# A nanobody against a small peptidoglycan-associated lipoprotein

The target is the small peptidoglycan-associated lipoprotein of *Bacillus aquiflavi*.

Target sequence: MKKLKRLPLFFSCCLLLLTVSCEKNEQTIDLNNADNVKQILFFSDETALTEEAEYYDALLDLKKDFPIEINNMKVLINSENKKVYSEFDISTSPTILVLYNGEVIEKISGDVPKEEIIEPLTKALLP

Starting nanobody, numbered sequentially along the chain: QVQLVESGGGSVQAGGSLRLSCAASGSILRILRMGWYRQAPGKQRELVAAIFVFGAEDYADFVKGRFTISRDNAKNTVYLQMNSLKPEDTAVYYCKAFFRDLRDPSKLYAYWGQGTQVTVSS

Co-folded model of the target and the binder:
Amino acid sequence: MKKLKRLPLFFSCCLLLLTVSCEKNEQTIDLNNADNVKQILFFSDETALTEEAEYYDALLDLKKDFPIEINNMKVLINSENKKVYSEFDISTSPTILVLYNGEVIEKISGDVPKEEIIEPLTKALLP
Amino acid sequence: QVQLVESGGGSVQAGGSLRLSCAASGSILRILRMGWYRQAPGKQRELVAAIFVFGAEDYADFVKGRFTISRDNAKNTVYLQMNSLKPEDTAVYYCKAFFRDLRDPSKLYAYWGQGTQVTVSS
């Protein structure tokens, strides 16, 4: 989403004449420093541990072929990352996103068997 | 049966450090996730830090870089290094492990340890 703004940019500019601009859309996740490197975000929730086990197994298998991406993965536990969950509109747990150059290029959510996690992630992580 | 045994708690003055350990004993285990939680009197148990089988870690906001979670896979042990302790950190600290028993890998288990007291005085 990050169209760098909220509402229409030009409308925001007009409001700046009122000298009030308090914003905070720059996220805790640095999306524009990805230098053509894919970033995995894993949104974890303790209420979904059984479903998450399939993801853990998949991520362990993927680490053999994609060690850099898995080693750089960020895990975001719901209770500690409310703002990031809201920013990415995460409403189902677990969720994996793959970001590339500021865009979400893959999303896998919910109760999914390991093989159905590995296949799309492999596709997303290949050059 | 799997057991989690916490140790390393105690009393310390504000600004001090403690290192908690949680050892998992029992069958041959694959630990998928281990975490530290705490409960102060009259409060709900809350996450402090977690470490995942693929190596990633996450921390509660109140940690603010003061605590570090780590694990020794050979010993099935997780540690919590707590630095710059504050009186607000006073609580019972519990470890929790989510794992497979490799003798029955179709089953998943989540166990809590018994807790270890941490007291930080002004």
């Amino acid at each position: 989403m990050k169209k760098l703004k909220r509402l229409p940019l030009f409308f925001s500019c007009c409001l700046l004449l009122l000298t009030v601009s308090c914003e905070k859309n720059e996220q805790t996740i640095d999306l524009n420093n990805a230098d053509n490197v894919k970033q995995i975000l894993f949104f974890s929730d303790e209420t979904a541990l059984t479903e998450e086990a399939e993801y853990y197994d998949a991520l362990l298998d993927l680490k053999k072929d994609f060690p850099i991406e898995i080693n750089n993965m960020k895990v975001l536990i719901n209770s500690e990352n409310k703002k990031v969950y809201s920013e990415f509109d995460i409403s189902t747990s677990p969720t994996i996103l793959v970001l590339y150059n500021g865009e979400v290029i893959e999303k896998i959510s919910g109760d999914v068997p390991k093989e159905e996690i590995i296949e799309p992630l492999t596709k997303a992580l290949l050059p | 049966q799997v057991q989690l045994v916490e140790s390393g708690g105690g009393s310390v003055q504000a600004g001090g450090s403690l290192r908690l350990s949680c050892a998992a004993s029992g069958s041959i285990l694959r630990i998928l996730r281990m975490g530290w939680y705490r409960q102060a009197p009259g409060k709900q148990r809350e996450l402090v830090a977690a470490i995942f089988v693929f190596g990633a870690e996450d921390y509660a906001d109140f940690v603010k870089g003061r605590f570090t979670i780590s694990r020794d896979n050979a010993k099935n042990t997780v540690y919590l290094q707590m630095n710059s302790l504050k009186p607000e950190d006073t609580a019972v600290y519990y470890c929790k492990a989510f794992f497979r028993d490799l003798r029955d890998p179709s089953k998943l288990y989540a166990y809590w340890g018994q807790g270890t007291q941490v007291t930080v005085s002004s």

All structures and binding effects described here come from computation, and none has been measured.

## The binder's loops against the target helix

The first mutant is Phe54→Trp/Ala56→Met/Leu108→Ile. In the parent, the best design so far, Phe54 of CDR2 nestles among the target's Phe42, Tyr56, Leu59, Met73 and Val75, and its backbone hydrogen-bonds to target Lys63. The binder's Ala56 also touches Val75, while Leu108 in CDR3 rests on the target's helical Thr50 and Ala53. Relative to the parent, these substitutions make the predicted interaction much weaker. No reliable binding geometry emerges. Two larger side chains may crowd the surface around Val75, but none of the substitutions can be blamed individually.

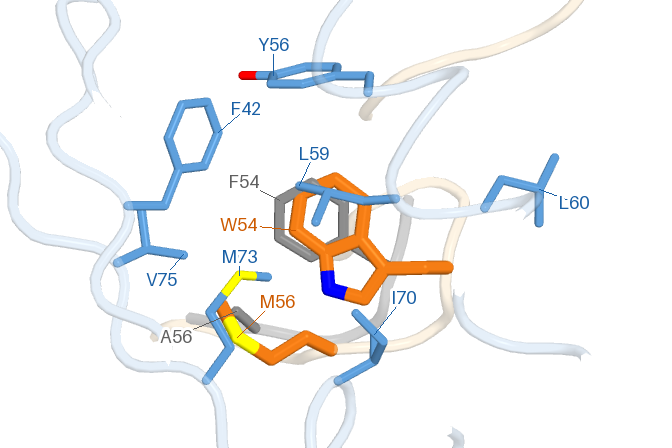
Phe54→Trp and Ala56→Met near target Phe42, Tyr56, Leu59, Met73 and Val75, with old side chains in gray, new ones in orange and target residues in blue. Throughout, dashed lines are the polar contacts of just the one model drawn; the discussion ignores those that don't recur across predictions.

Leu32→Thr/Phe98→Tyr/Leu108→Asp alters CDR1 and CDR3. The binder's Leu32 leans on target Tyr56, Phe98 covers target Leu49, Ala53 and Tyr56, and Leu108 lies alongside. This mutant is predicted to bind far more weakly than the parent, and its placement on the target is uncertain. Each substitution adds polarity at a largely nonpolar contact, so the cost of stripping water from the new groups is a plausible shared cause.

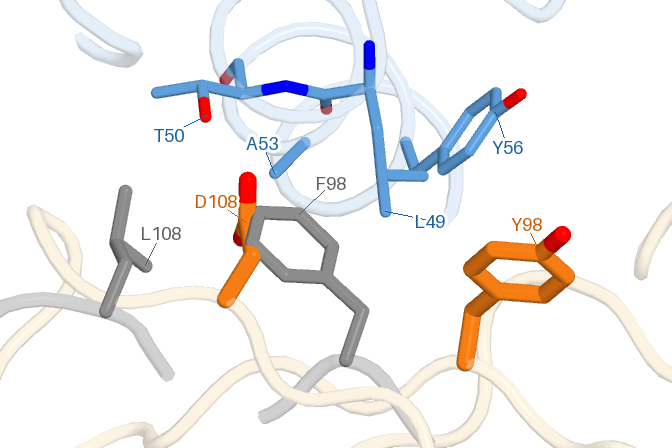
Phe98→Tyr and Leu108→Asp beside target Leu49, Thr50, Ala53 and Tyr56.

Leu32→Tyr, on its own, puts an aromatic ring in place of the leucine that touches target Tyr56. The computed verdict on binding is unfavorable. The tyrosine reaches target Ala53, Tyr56 and Asp57 and hydrogen-bonds to Asp57. Elsewhere, however, the binder's Leu47, Phe52 and Asp58 lose contacts with target Glu80, Ile77 and Asn81, respectively. The ring may gain its local contacts by nudging the nanobody away from the opposite edge of the site.

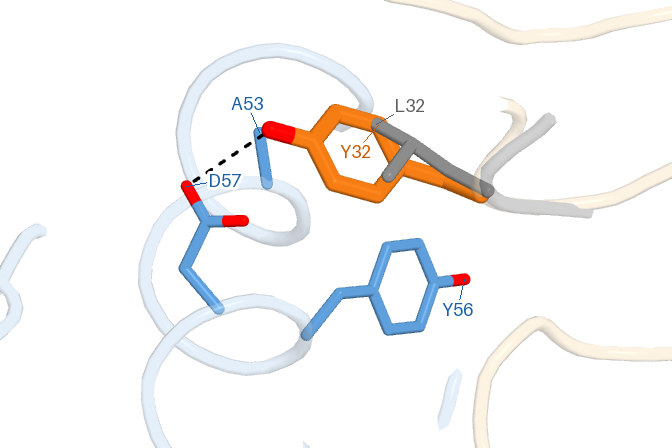
Leu32→Tyr with target Ala53, Tyr56 and Asp57.

## CDR2 and the target's strands

Phe54→Asn exchanges the ring lodged between the target's helix and strands, against Phe42, Leu59 and their neighbors, for a small amide. According to the prediction, this makes the binder much worse at holding the target. The mutant has no dependable docked position. Because the substitution is isolated, it suggests that the complex relies on nonpolar bulk in this pocket.

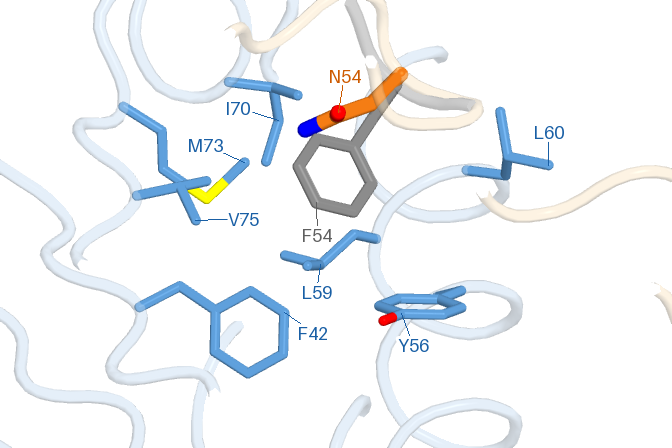
Phe54→Asn, laid onto the parent's pose, among target Phe42, Tyr56, Leu59, Met73 and Val75.

Phe52→Tyr/Asp58→Glu/Arg100→Lys combines three conservative substitutions. The binder's Phe52 contacts target Ser44, Tyr56, Val75 and Ile77. Asp58 lies against Ile77 and hydrogen-bonds to its backbone and to target Asn81, while Arg100 in CDR3 forms a salt bridge with target Asp57. The modelled hold on the target becomes far looser. Lys100 keeps the salt bridge, but Tyr52 gives up Ser44 and Ile77, and Glu58 loses the hydrogen bonds. The binder's Leu47 and Ala56 also part from the target. An extra hydroxyl and methylene may be too much for the fit against the strands, although the lysine could contribute too.

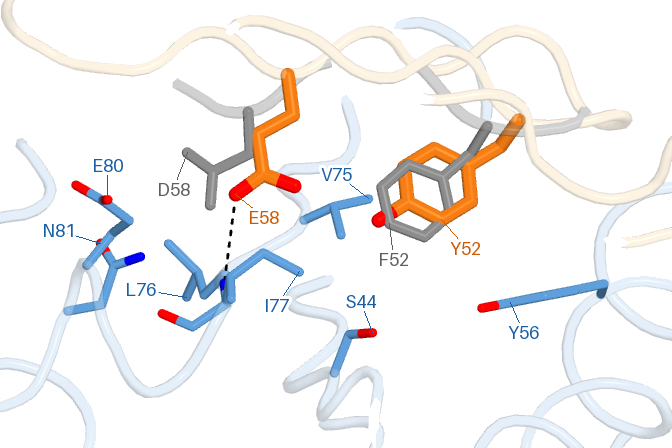
Phe52→Tyr and Asp58→Glu near target Ser44, Tyr56, Val75, Ile77 and Asn81.

## Around target Tyr56 and Asp57

Leu32→Glu places an acid where the binder's leucine meets target Tyr56. Relative to the parent, it makes the predicted interaction stronger, and this mutant becomes the new parent. Glu32 still touches Tyr56, but it also sits close to the like charge of target Asp57. In CDR3, Arg100 gains a hydrogen bond to the backbone of target Ala53, Leu108 moves from target Thr50 to Leu49, and Phe98 slips off Ala53 and Tyr56. These mixed changes do not clearly explain the gain.

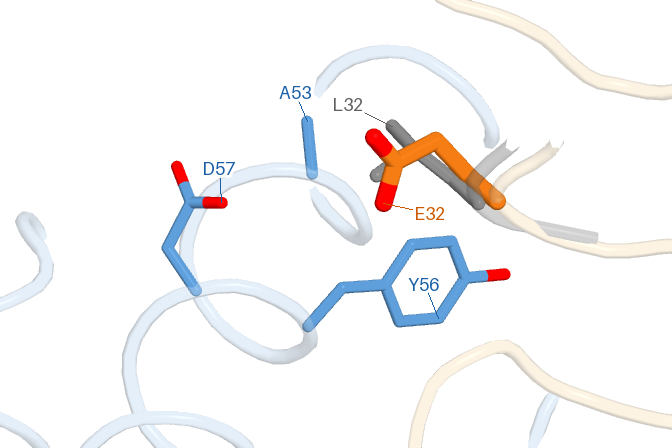
Leu32→Glu next to target Ala53, Tyr56 and Asp57.

Arg33→Ile/Arg100→Pro/Leu108→Tyr is made on this Glu32 parent. There, Arg33 of CDR1 hydrogen-bonds to target Ser44 and pairs with target Glu46. Arg100 engages the target's Ala53 backbone and Asp57, and Leu108 touches target Leu49 and Ala53. The mutant is expected to bind far more weakly than the parent, and no trustworthy complex is obtained. Removing two positive charges from an acidic site is a likely cause, though the proline's rigidity and the tyrosine's bulk may also matter.

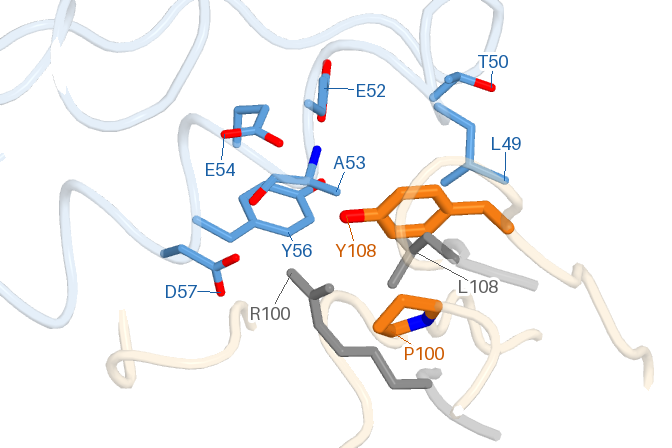
Leu108→Tyr and Arg100→Pro, laid onto the parent's pose, near target Leu49, Ala53, Glu54 and Asp57.

## CDR1 and the strand edge

Leu29→Ser/Glu32→Leu/Asp58→Val restores the original leucine at position 32 and alters two other sites. In the parent, Leu29 has no lasting contact with the target, Glu32 lies by target Tyr56 and Asp57, and Asp58 bonds to the target's Ile77 backbone and Asn81. The predicted verdict on binding is favorable, and all three substitutions pass into the new parent.

The nanobody settles into a shifted position. Val58 lies against target Val75 and Ile77, Leu32 covers target Ala53 and Tyr56, and Ser29 stays clear of the target. The binder's Arg33 leaves target Ser44 to lean on and hydrogen-bond with Tyr56, and framework Asp61 gains a backbone hydrogen bond to target Glu80. The binder's Leu47 and Phe52 lose touch with Glu80 and Ser44, respectively. Valine plausibly suits the nonpolar strand surface, and a close pair of like charges is gone, but the credit belongs to the combination.

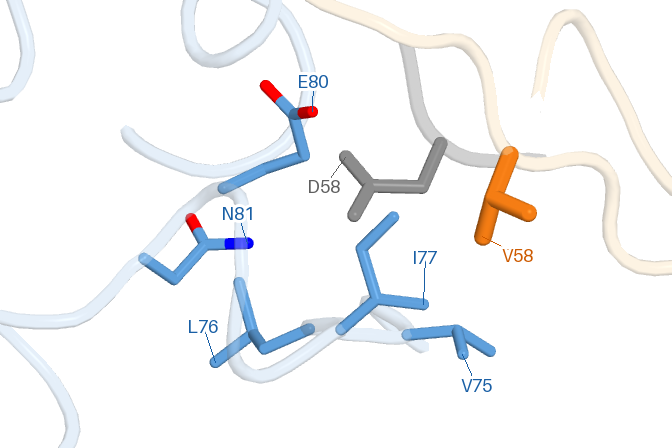
Asp58→Val beside target Val75, Ile77, Glu80 and Asn81.

## The acidic patch and the nonpolar pocket

Arg100→Pro now appears alone, in a parent whose arginine forms salt bridges with target Glu54 and Asp57. By the prediction, it leaves the binder much worse at holding the target. Pro100 makes no stable contact, and the binder's Arg33 and Val53 disengage from target Tyr56, although Leu47 picks up target Ile77. Proline cannot reach or pair with the acids, and it may also distort CDR3.

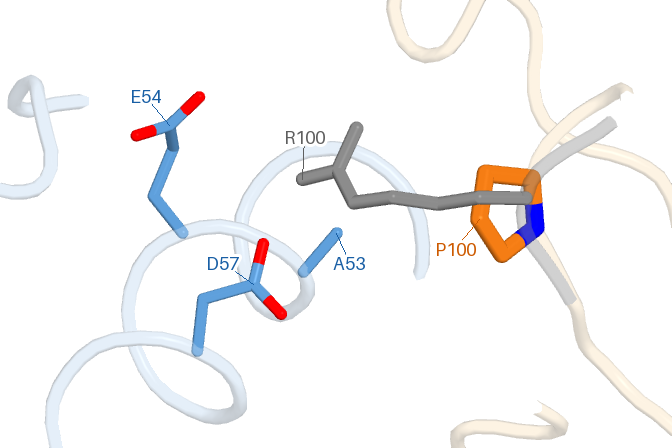
Arg100→Pro with target Ala53, Glu54 and Asp57.

Phe54→Ala trims to a methyl group the ring that contacts target Phe42, Tyr56, Leu59, Met73 and Val75. The computed hold on the target is far looser. Alanine keeps only the contact with Leu59 and the backbone hydrogen bond to target Lys63. The binder's Arg33 no longer lies against Tyr56, nor Val58 against Val75. Being nonpolar is apparently not enough: the side chain probably has to fill the pocket as well.

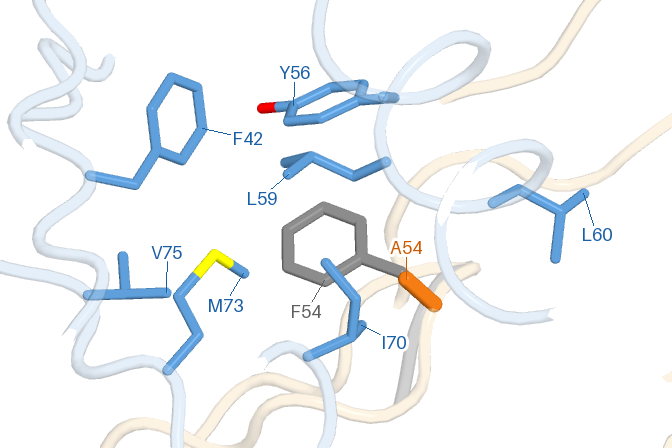
Phe54→Ala amid target Phe42, Tyr56, Leu59, Met73 and Val75.

Arg100→Tyr/Leu108→Pro/Ala110→Asp remodels CDR3. In the parent, Arg100 pairs with target Glu54 and Asp57, Leu108 rests on target Thr50 and Ala53, and Ala110 has no persistent partner. Together the substitutions make the predicted interaction neither appreciably stronger nor weaker, and the parent is retained. Tyr100 hydrogen-bonds to Asp57, Pro108 keeps the leucine's partners, and Asp110 meets target Leu49. A long, neutral hydrogen-bond donor may therefore stand in for arginine, at least alongside these other substitutions.

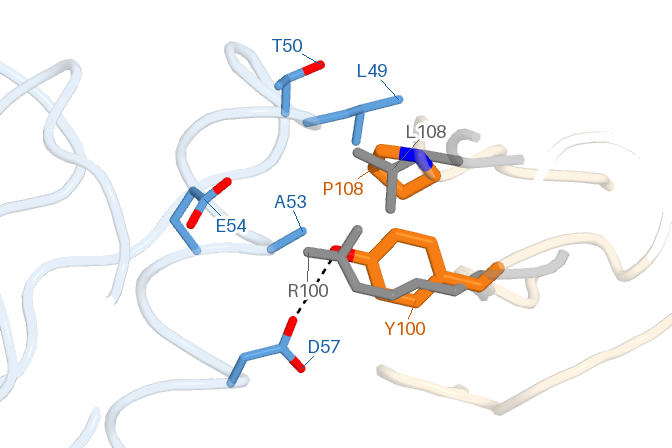
Leu108→Pro and Arg100→Tyr near target Thr50, Ala53, Glu54 and Asp57.

Phe54→His puts a smaller, more polar ring into the pocket formed by target Phe42, Tyr56, Leu59, Met73 and Val75. This mutant is predicted to bind much more weakly than the parent. Histidine retains Leu59, Met73 and the backbone bond to target Lys63 but misses the other pocket residues, and the binder's Arg33 lets go of Tyr56. As with asparagine and alanine, incomplete nonpolar filling is the likely fault.

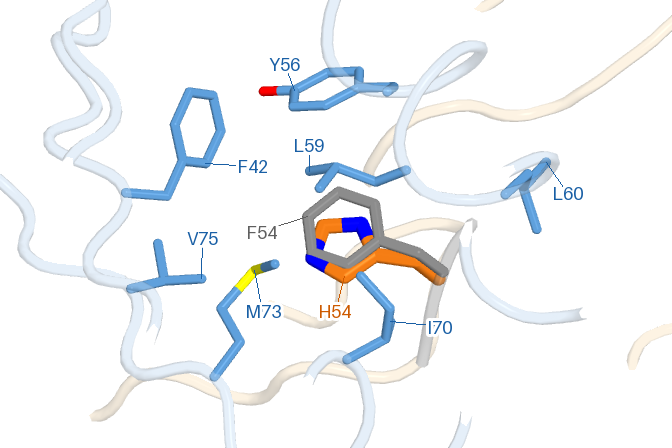
Phe54→His surrounded by target Phe42, Tyr56, Leu59, Met73 and Val75.

## The helix face and the rim of the site

Tyr59→Phe/Phe98→Ile/Arg100→Ser changes a CDR2 tyrosine that has no regular target contact, the ring spanning target Leu49, Ala53 and Tyr56, and the arginine paired with target Glu54 and Asp57. The modelled verdict on binding is strongly unfavorable. Ile98 reaches only Leu49, and neither Ser100 nor Phe59 engages the target. As the nanobody shifts, its Arg33 turns toward target Ser44 and Glu52, its Leu32 leaves Ala53, and its Tyr37 draws back from target Glu46. The shorter CDR3 side chains probably leave the helix poorly gripped, though their separate effects are unknown.

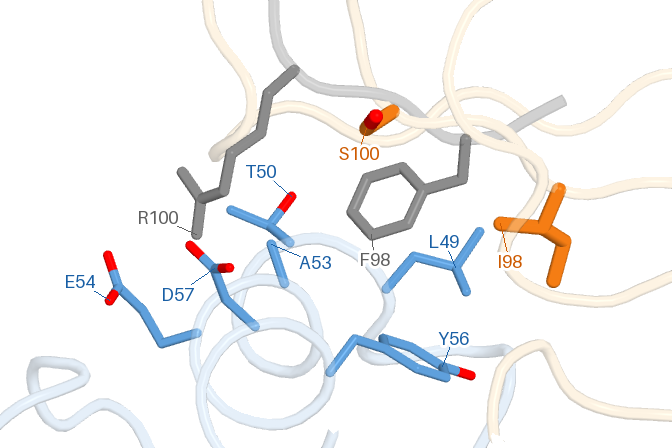
Phe98→Ile and Arg100→Ser facing target Leu49, Ala53, Glu54, Tyr56 and Asp57.

Leu32→Tyr/Val53→Ile/Val58→Asn replaces three aliphatic residues. Leu32 touches target Ala53 and Tyr56, Val53 touches target Tyr56 and Leu60, and Val58 touches target Val75 and Ile77. According to the prediction, the binder becomes far worse at holding the target. Tyr32 again hydrogen-bonds to target Asp57, and Asn58 bonds to the backbone of Val75, but Ile53 only grazes Leu60. The binder's Phe98 loses Ala53, and Asp61 loses its bond to target Glu80. The new hydrogen bonds seem not to repay the disturbed packing, which echoes the result for Leu32→Tyr alone.

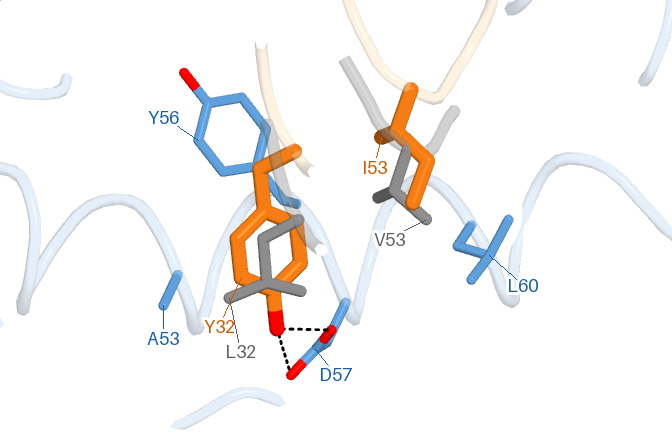
Leu32→Tyr and Val53→Ile with target Ala53, Tyr56, Asp57 and Leu60.

Tyr59→Leu replaces a binder side chain that makes no sustained contact with the target. The expected hold is about as tight as before, and the parent stands. The new leucine just brushes target Glu80, while the binder's Arg33 loses its contacts with target Tyr56. Position 59 appears peripheral, and this particular arrangement of Arg33 may be dispensable.

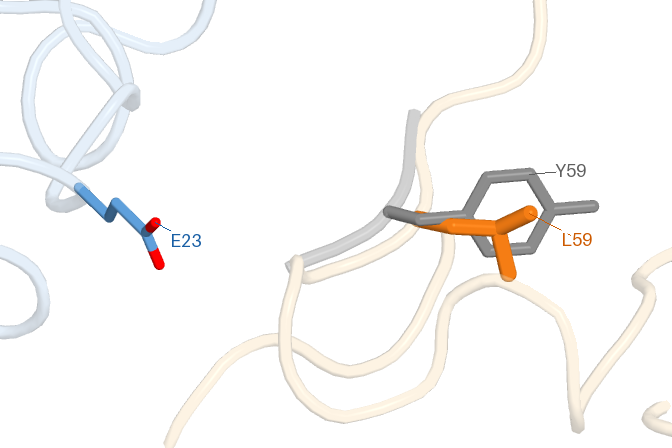
Tyr59→Leu shown with target Glu23.

## What the target asks of a binder

The best design overall differs from the starting nanobody by Leu29→Ser/Asp58→Val. It is predicted to bind far better than the start, with a confidently modelled interface.

Final sequence: QVQLVESGGGSVQAGGSLRLSCAASGSISRILRMGWYRQAPGKQRELVAAIFVFGAEVYADFVKGRFTISRDNAKNTVYLQMNSLKPEDTAVYYCKAFFRDLRDPSKLYAYWGQGTQVTVSS

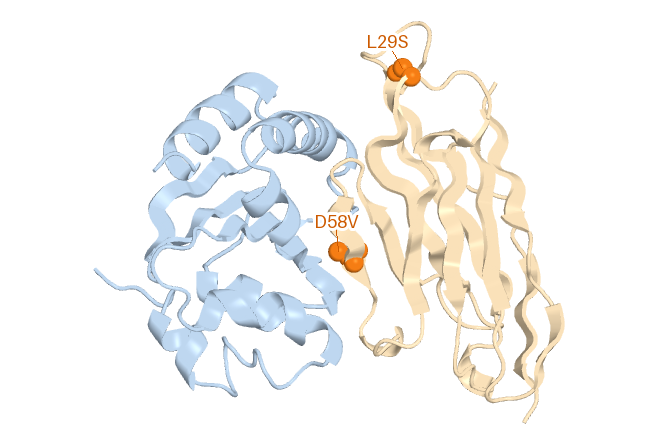
The whole final complex, with the target in pale blue, the binder in pale orange and the side chains that differ from the start as orange spheres.

The predictions favor a nonpolar core built around the binder's Phe54, which fills the pocket of target Phe42, Tyr56, Leu59, Met73 and Val75. Smaller or more polar replacements all fare much worse, and tryptophan, tried only in combination, offers no encouragement. The binder's Leu32, Phe52, Val53 and Phe98 surround target Tyr56, Leu108 rests on the helix, and the compact Val58 covers target Val75 and Ile77. These neighbors change only in combination, apart from position 32, which accepts leucine or glutamate more readily than tyrosine.

Around that core, the predictions favor positive charges and hydrogen-bond donors facing the target's acids. At binder position 100, this means a side chain long enough to reach target Asp57, such as arginine or possibly tyrosine. In the final model, the binder's Arg30 also pairs with Asp57, and its Lys96 and Tyr37 engage target Glu46, although none of these three is varied. The predictions argue against emptying the pocket, placing proline at position 100, and accepting a new hydrogen bond at the expense of the surrounding fit.